Designing a minibinder for a Pantoea DUF1795 protein

The target is a DUF1795 domain-containing protein from Pantoea.

Target sequence: MNNTLLCVEGTLHFNEDVRTQYINIVMFKTGQQITINRSPIAAGRTLAEDISQQINNAEKILNNFKLIEMEEINNGDTFTDSIKVIYTFSPGPGTANRLWQVSYACQISEDKIINFTSVYPDEVSMENEINRLHHCVTNFKMNKI

Starting binder sequence: MIVNVNIVYPASEKDPEKIFEIFERAYEFLKKEMGPNPEQSIILDALIKSAYIREISPIESEQ

Folding the sequences together gives this model.
């Protein structure tokens, strides 16, 4: 049963079993945003298998989806595995513009992924700002508990 | 600026459409709190959709 939520000061208790998604959104003065979210991965499933399924789901849900890049990344000892994905899609039906999404899916344990995602309004914006995302991911340090 | 969001819903909810509505309400709340920048709103919607796609993947894998 999962019926609690930790905050900085203590623990909330619910009268029912819940699912919780914790999302951090970091906003820079340049307009770039980095989103951090967490997701499970089934025991025994590789990160590549999980990400392939995520790409298939994205193609079904997102308008005018196009995969641009999928690349395994070596982040030293911090993550068990990391995969960088770049894809584009239209924000809505009938729109001409395309958003560019870069996600780093980083496996932190046998059953948990932390995702770092940025979305850019065009390719030039992505090219100018993607290094900031990359540095945040590669310099990420796990808390000592 | 850093914004931290917890999206909490009953573990018994398995309907992808209802889960989408929950994430969409979080997006509308964040858009209201962050102000009326149309470019940021479009980008924020894309980021919330990315989180939604990750959230439903275990449900669809069970099928």
């Amino acid at each position: 049963m999962n019926n609690t939520l930790l905050c900085v000061e203590g623990t909330l208790h619910f009268n029912e079993d819940v699912r919780t998604q914790y999302i951090n959104i970091v906003m820079f003065k340049t307009g770039q945003q980095i989103t951090i979210n967490r997701s499970p991965i089934a025991a025994g499933r590789t990160l590549a298998e999980d990400i392939s399924q995520q790409i298939n789901n994205a193609e079904k849900i997102l308008n005018n989806f196009k995969l641009i890049e999928m690349e395994e990344i070596n982040n030293g000892d911090t993550f068990t595995d990391s995969i960088k994905v770049i894809y584009t899609f239209s924000p809505g039906p009938g729109t001409a513009n395309r958003l560019w999404q870069v996600s780093y899916a980083c496996q932190i344990s046998e059953d948990k992924i932390i995702n770092f995602t940025s979305v850019y309004p065009d390719e030039v914006s992505m090219e100018n700002e993607i290094n900031r995302l990359h540095h945040c991911v590669t310099n990420f340090k796990m808390n000592k508990i | 600026m850093i914004v931290n969001v917890n999206i909490v819903y009953p573990a018994s909810e398995k309907d992808p459409e209802k889960i989408f509505e929950i994430f969409e309400r979080a997006y509308e709340f964040l858009k209201k709190e962050m102000g009326p920048n149309p470019e940021q709103s479009i980008i924020l919607d894309a980021l919330i959709k990315s989180a939604y796609i990750r959230e439903i993947s275990p449900i669809e894998s069970e099928q």

All structures and binding outcomes here are computational estimates, and none has been measured.

What happens with valine in place of the binder's Phe23 and Ile53, and glutamate in place of Arg54? On the target, Phe23 touches Gln21, Arg54 touches Gln54, and Ile53 lies against Asn57, Ala58, Ile61 and Leu62. Predicted binding is reduced, so the starting design remains the template, the best design so far, from which each candidate is made. No reliable complex emerges; smaller hydrophobic side chains or the charge reversal could be responsible.

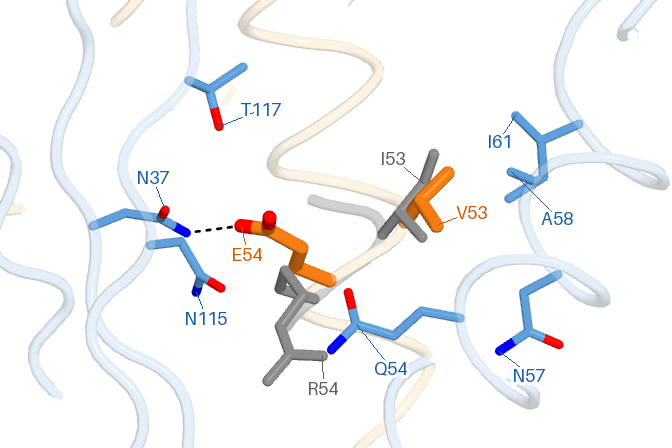
Glutamate in place of Arg54 and valine in place of Ile53 (old side chains gray, new orange), with target Gln54, Asn57 and Ile61 in blue. Each close-up shows one of several predicted models, with close polar atoms joined by dashes; the discussion ignores those that don't recur across predictions.

What about leucine in place of Val5, valine in place of Ala51 and aspartate in place of Glu55? Val5 pairs its backbone with target Ile23, Ala51 grazes target Ile23 and Asn37, and Glu55 bonds to target Arg19 and Gln21. Predicted binding is essentially unchanged, and the template stays. The backbone pairing and Arg19 salt bridge survive, and Val51 meets target Gln21, Ile23 and Asn37, a gain perhaps offset by contacts lost elsewhere.

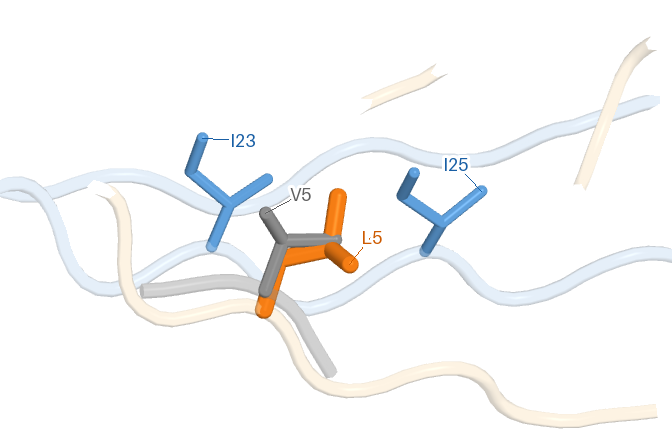
Leucine in place of Val5, with target Ile23 and Ile25.

How does the binder fare with leucine in place of Met1 and arginine in place of Leu47? Met1 pairs with target Met27, while Leu47, in the second helix, rests on target Gln33, Thr35, Thr117 and Val119. This candidate is inferior by the score and cannot be placed with confidence. That uncharged patch probably offers little compensation for burying a charge.

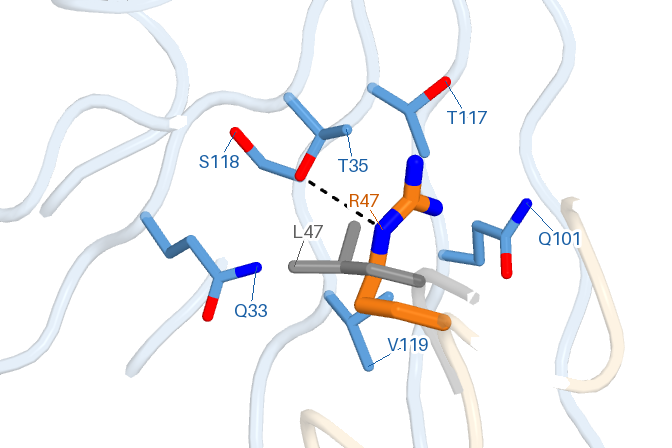
Arginine in place of Leu47, with target Gln33, Thr35, Thr117 and Val119.

What follows from tryptophan in place of Ile43 and glutamine in place of Arg54? The originals touch target Val119 and Gln54, respectively. Predicted binding is about the same, and neither mutation is kept. Trp43 also reaches target Ile25, Met27 and Gln33, and the glutamine hydrogen-bonds to target Asn37 and Asn115, so extra contacts need not bring a predicted gain.

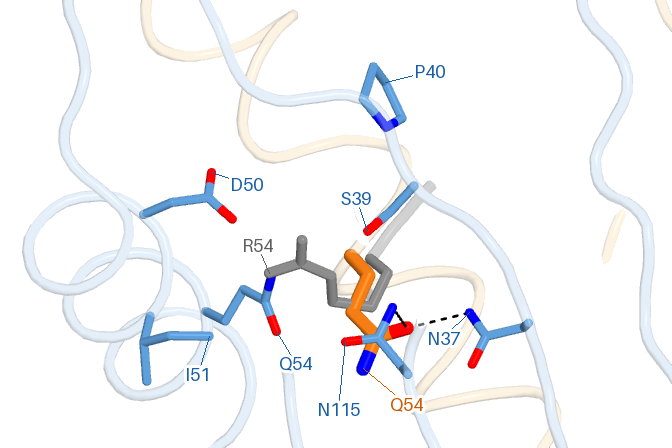
Glutamine in place of Arg54, with target Asn37, Gln54 and Asn115.

What about proline in place of Ile2 and lysine in place of Leu47? Ile2 touches target Val26, and Leu47 covers the patch around target Val119. Predicted binding is weaker, with no dependable model of the complex. A positive charge at 47 is again suspect, although proline may also distort the binder's strand.

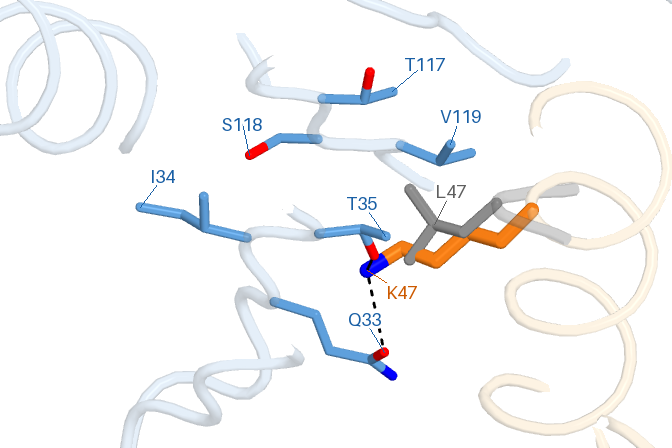
Lysine in place of Leu47, with target Gln33, Thr35 and Val119.

What is the effect of aspartate in place of Asn4 and tyrosine in place of Asn6? Both strand residues touch target Tyr22; Asn4 also hydrogen-bonds to target Asn24, and Asn6 meets target Leu5. Predicted binding is improved, and this candidate becomes the template. Both positions keep their partners, and Tyr6 adds target Thr20. The broad ring plausibly covers the target's strands better, though neither mutation is tested alone.

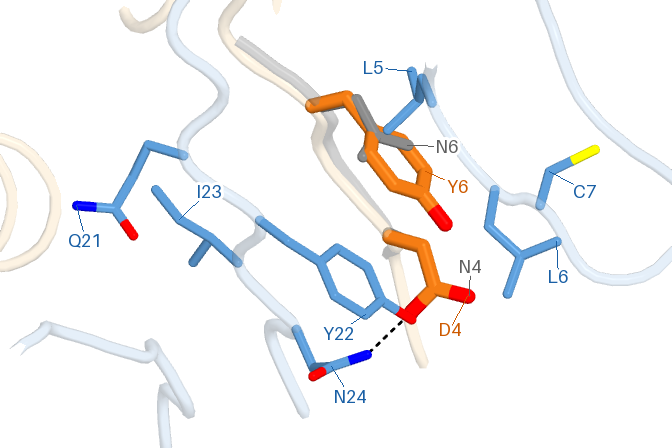
Tyrosine in place of Asn6 and aspartate in place of Asn4, with target Leu5, Tyr22 and Asn24.

What happens with valine in place of Ile2 and aspartate in place of Phe23? The originals contact target Val26 and Gln21, respectively. Predicted binding is much weaker. Val2 keeps its partner, whereas Asp23 has no lasting one. The likelier cause is exchanging an aromatic ring for a charge in the first helix, which may unsettle the binder's fold.

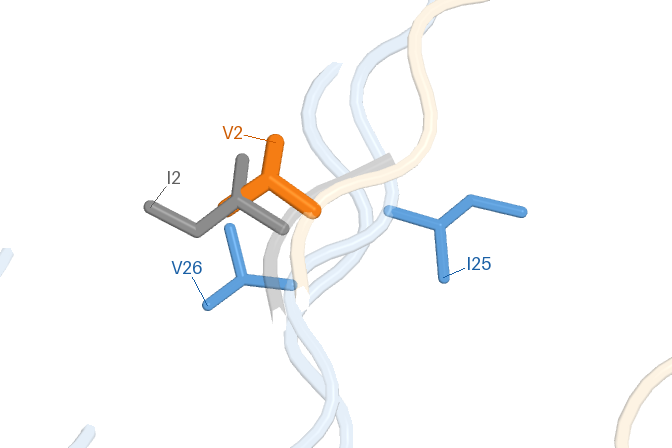
Valine in place of Ile2, with target Ile25 and Val26.

What does leucine in place of Ile43 do? The isoleucine lies against target Val119. Predicted binding is reduced. Leu43 adds target Tyr120, but Ile42 loses target Pro91 and Tyr6 loses target Thr20. Different branching may shift how the binder sits.

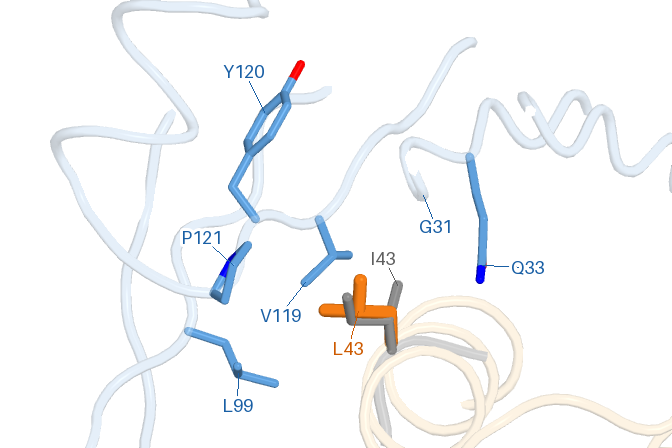
Leucine in place of Ile43, with target Val119, Tyr120 and Pro121.

How about phenylalanine in place of Val5 and threonine in place of Ser57? Val5 pairs with target Ile23, and Ser57, in the loop after the second helix, hydrogen-bonds to target Gln53 and Asn57. Predicted binding is roughly unchanged, so the template stays. Phe5 leans on target Ile23 and Ile25, and Thr57 on target Gln53 and Gln54, but the backbone bond to Gln53 is lost. Gains and losses may cancel.

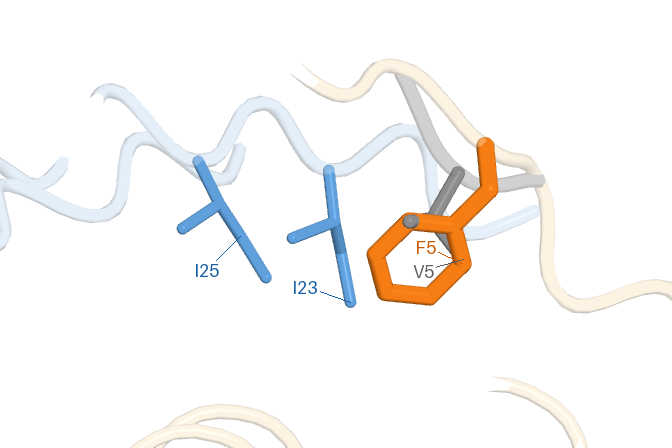
Phenylalanine in place of Val5, with target Ile23 and Ile25.

What comes of serine in place of Ile7, methionine in place of Val8 and phenylalanine in place of Leu44? Ile7 pairs with target Gln21, Val8 touches target Phe14, Val18 and Thr20, and Leu44 skims target Ile25 and Gln33. Predicted binding is greatly reduced, and the binder's placement is uncertain. Losing two beta-branched residues may weaken the strand, and the new ring may crowd its neighbours.

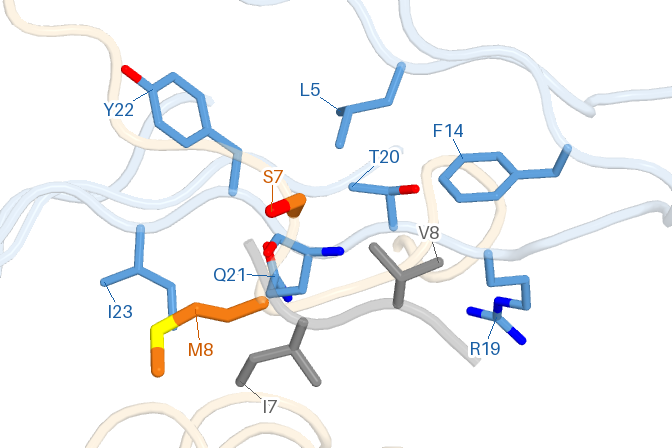
Methionine in place of Val8 and serine in place of Ile7, laid onto the template's pose, with target Phe14, Thr20 and Gln21.

What does threonine in place of Ser57 do alone? The serine bonds to target Gln53 and Asn57. The candidate is inferior by the score. Thr57 again trades the Gln53 backbone bond for packing, and distant contacts shift, with Leu47 losing target Thr35. This suggests that Phe5 compensates when the two are combined.

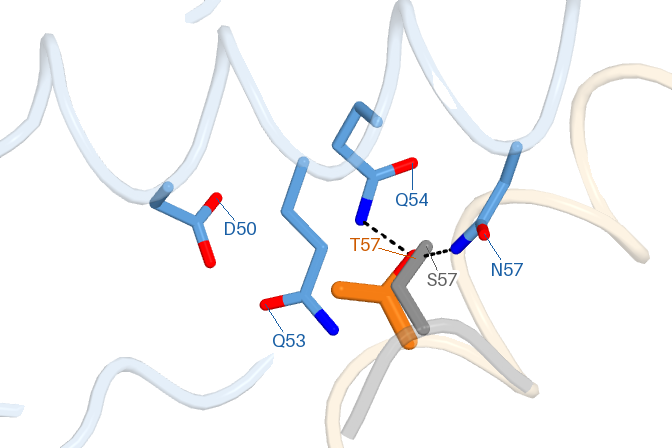
Threonine in place of Ser57, with target Gln53, Gln54 and Asn57.

What about alanine in place of Ile42 and glutamine in place of Ser57? Ile42 contacts target Pro91 and Leu99, and Ser57 bonds to target Gln53 and Asn57. Predicted binding is weaker. The replacements only brush target Leu99 and Asn57, so lost hydrophobic packing and lost hydrogen bonds could both contribute.

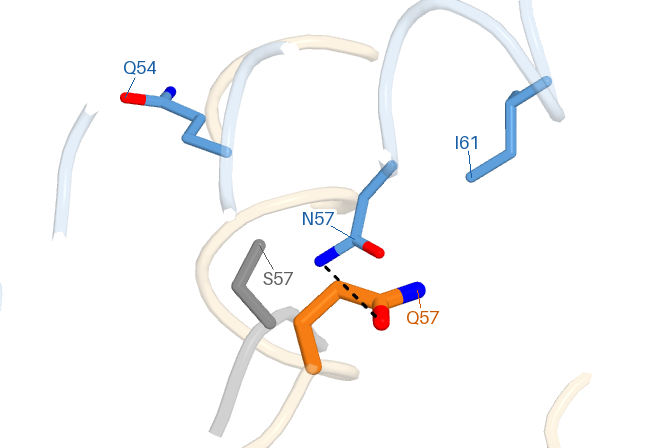
Glutamine in place of Ser57, with target Gln54, Asn57 and Ile61.

How do leucine in place of Ile42 and asparagine in place of Ser61 compare? Ile42 meets target Pro91 and Leu99, while Ser61 hardly reaches target Gln53. Predicted binding is about level, and neither mutation is kept. Leu42 retains target Pro91 and Asn61 stays peripheral, so similar hydrophobic bulk may suffice at 42.

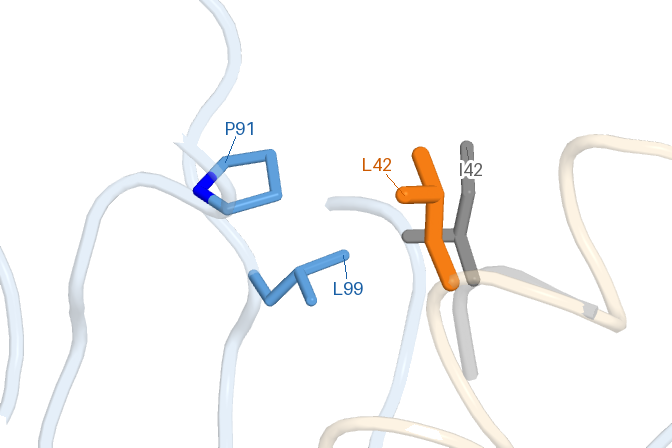
Leucine in place of Ile42, with target Pro91 and Leu99.

What results from tyrosine in place of Val5 and histidine in place of Ser57? Val5 pairs with target Ile23, and Ser57 bonds to target Gln53 and Asn57. Predicted binding is reduced. Tyr5 keeps the backbone pairing, while His57 bonds to target Asp50 instead, and Ile53 loses target Asn57. The histidine may pull this region out of position, though the tyrosine could also contribute.

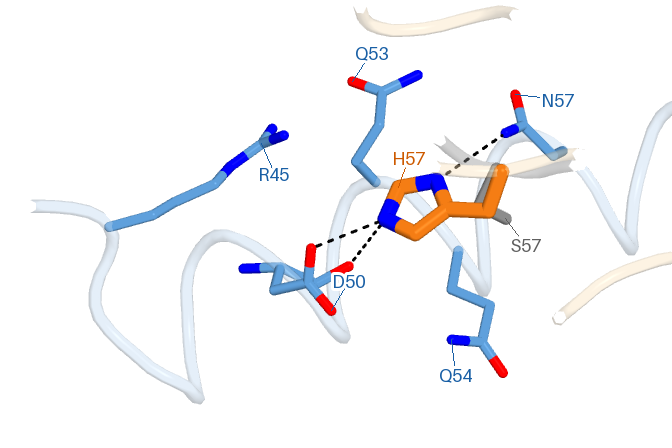
Histidine in place of Ser57, with target Asp50, Gln53 and Gln54.

What does isoleucine in place of Ala51 do? This helix alanine only grazes target Gln21, Ile23 and Asn37. Predicted binding is stronger, giving a new template. Ile51 fits against all three, and the binder's Val5 and Ile7 now meet target Ile23. The larger hydrophobic side chain probably fills a gap between the binder's helix and the target's strands.

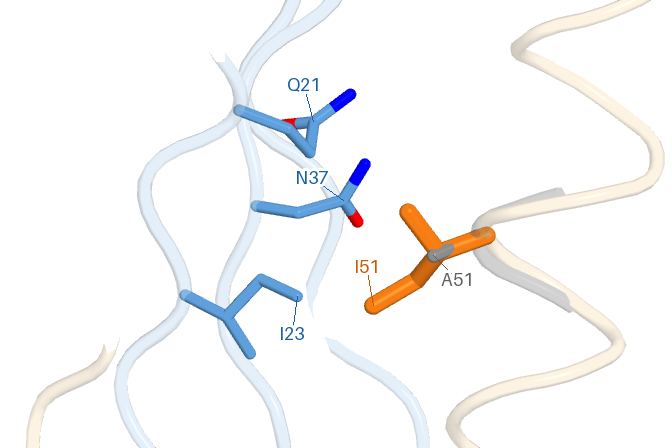
Isoleucine in place of Ala51, with target Gln21, Ile23 and Asn37.

What happens with leucine in place of Pro36, glutamate in place of Gln40 and threonine in place of Ser57? Pro36 skims target Met27, Gln40 makes a backbone hydrogen bond to target Gln33, and Ser57 now bonds to target Gln54. This candidate is superior by the score and becomes the template. Leu36 and Glu40 both meet target Met27, while Thr57 touches target Gln53 and bonds to target Gln54 and Asn57. Covering the methionine plausibly helps, but the credit cannot be divided, and threonine alone is unfavourable on an earlier template.

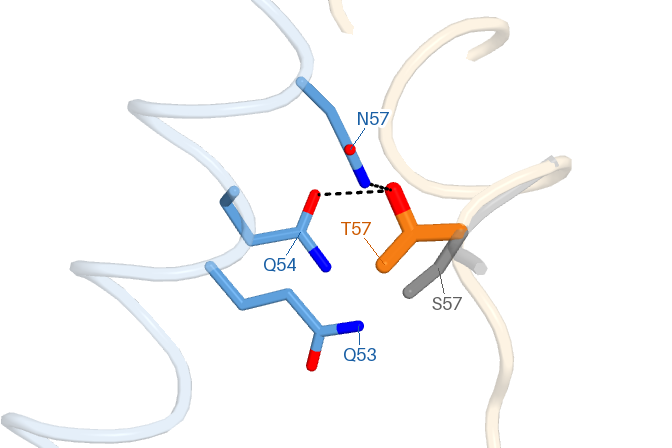
Threonine in place of Ser57, with target Gln53, Gln54 and Asn57.

This last candidate is the best overall, with a confidently modelled interface and far stronger predicted binding than the start. It carries Asp4, Tyr6, Leu36, Glu40, Ile51 and Thr57.

Final binder sequence: MIVDVYIVYPASEKDPEKIFEIFERAYEFLKKEMGLNPEESIILDALIKSIYIREITPIESEQ

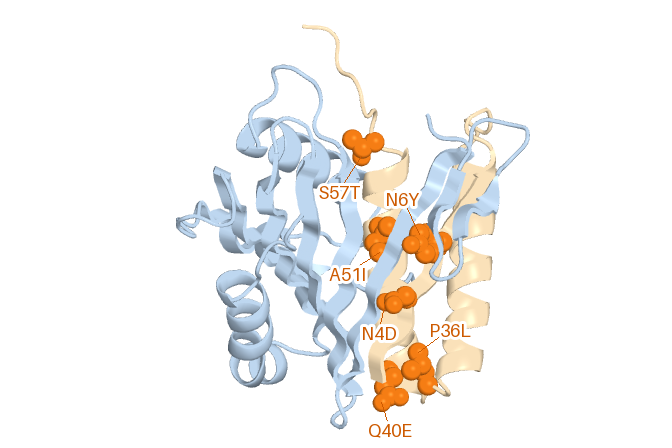
The final complex, with the target pale blue, the binder pale orange and side chains that differ from the start as orange spheres.

The predictions favor a binder whose odd-numbered residues from 1 to 11 pair by their backbones with target Met27 through Asp17, with Asp4 and Tyr6 together over target Tyr22. They favor hydrophobic side chains at binder positions 42, 43, 46, 47 and 53 along the second helix, and isoleucine at 51, the only mutation to improve predicted binding alone. Around these, an acidic residue at 55 meets target Arg19, Leu36 and Glu40 cover target Met27, and a small hydroxyl side chain at 57 bonds to the target's helix, with serine or threonine preferred according to context.

The predictions disfavor leucine at binder position 43. Judging from combined mutations, they also argue against a positive charge at 47, losing the ring at 23, alanine at 42, glutamine or histidine at 57, and proline or serine in place of the strand's isoleucines.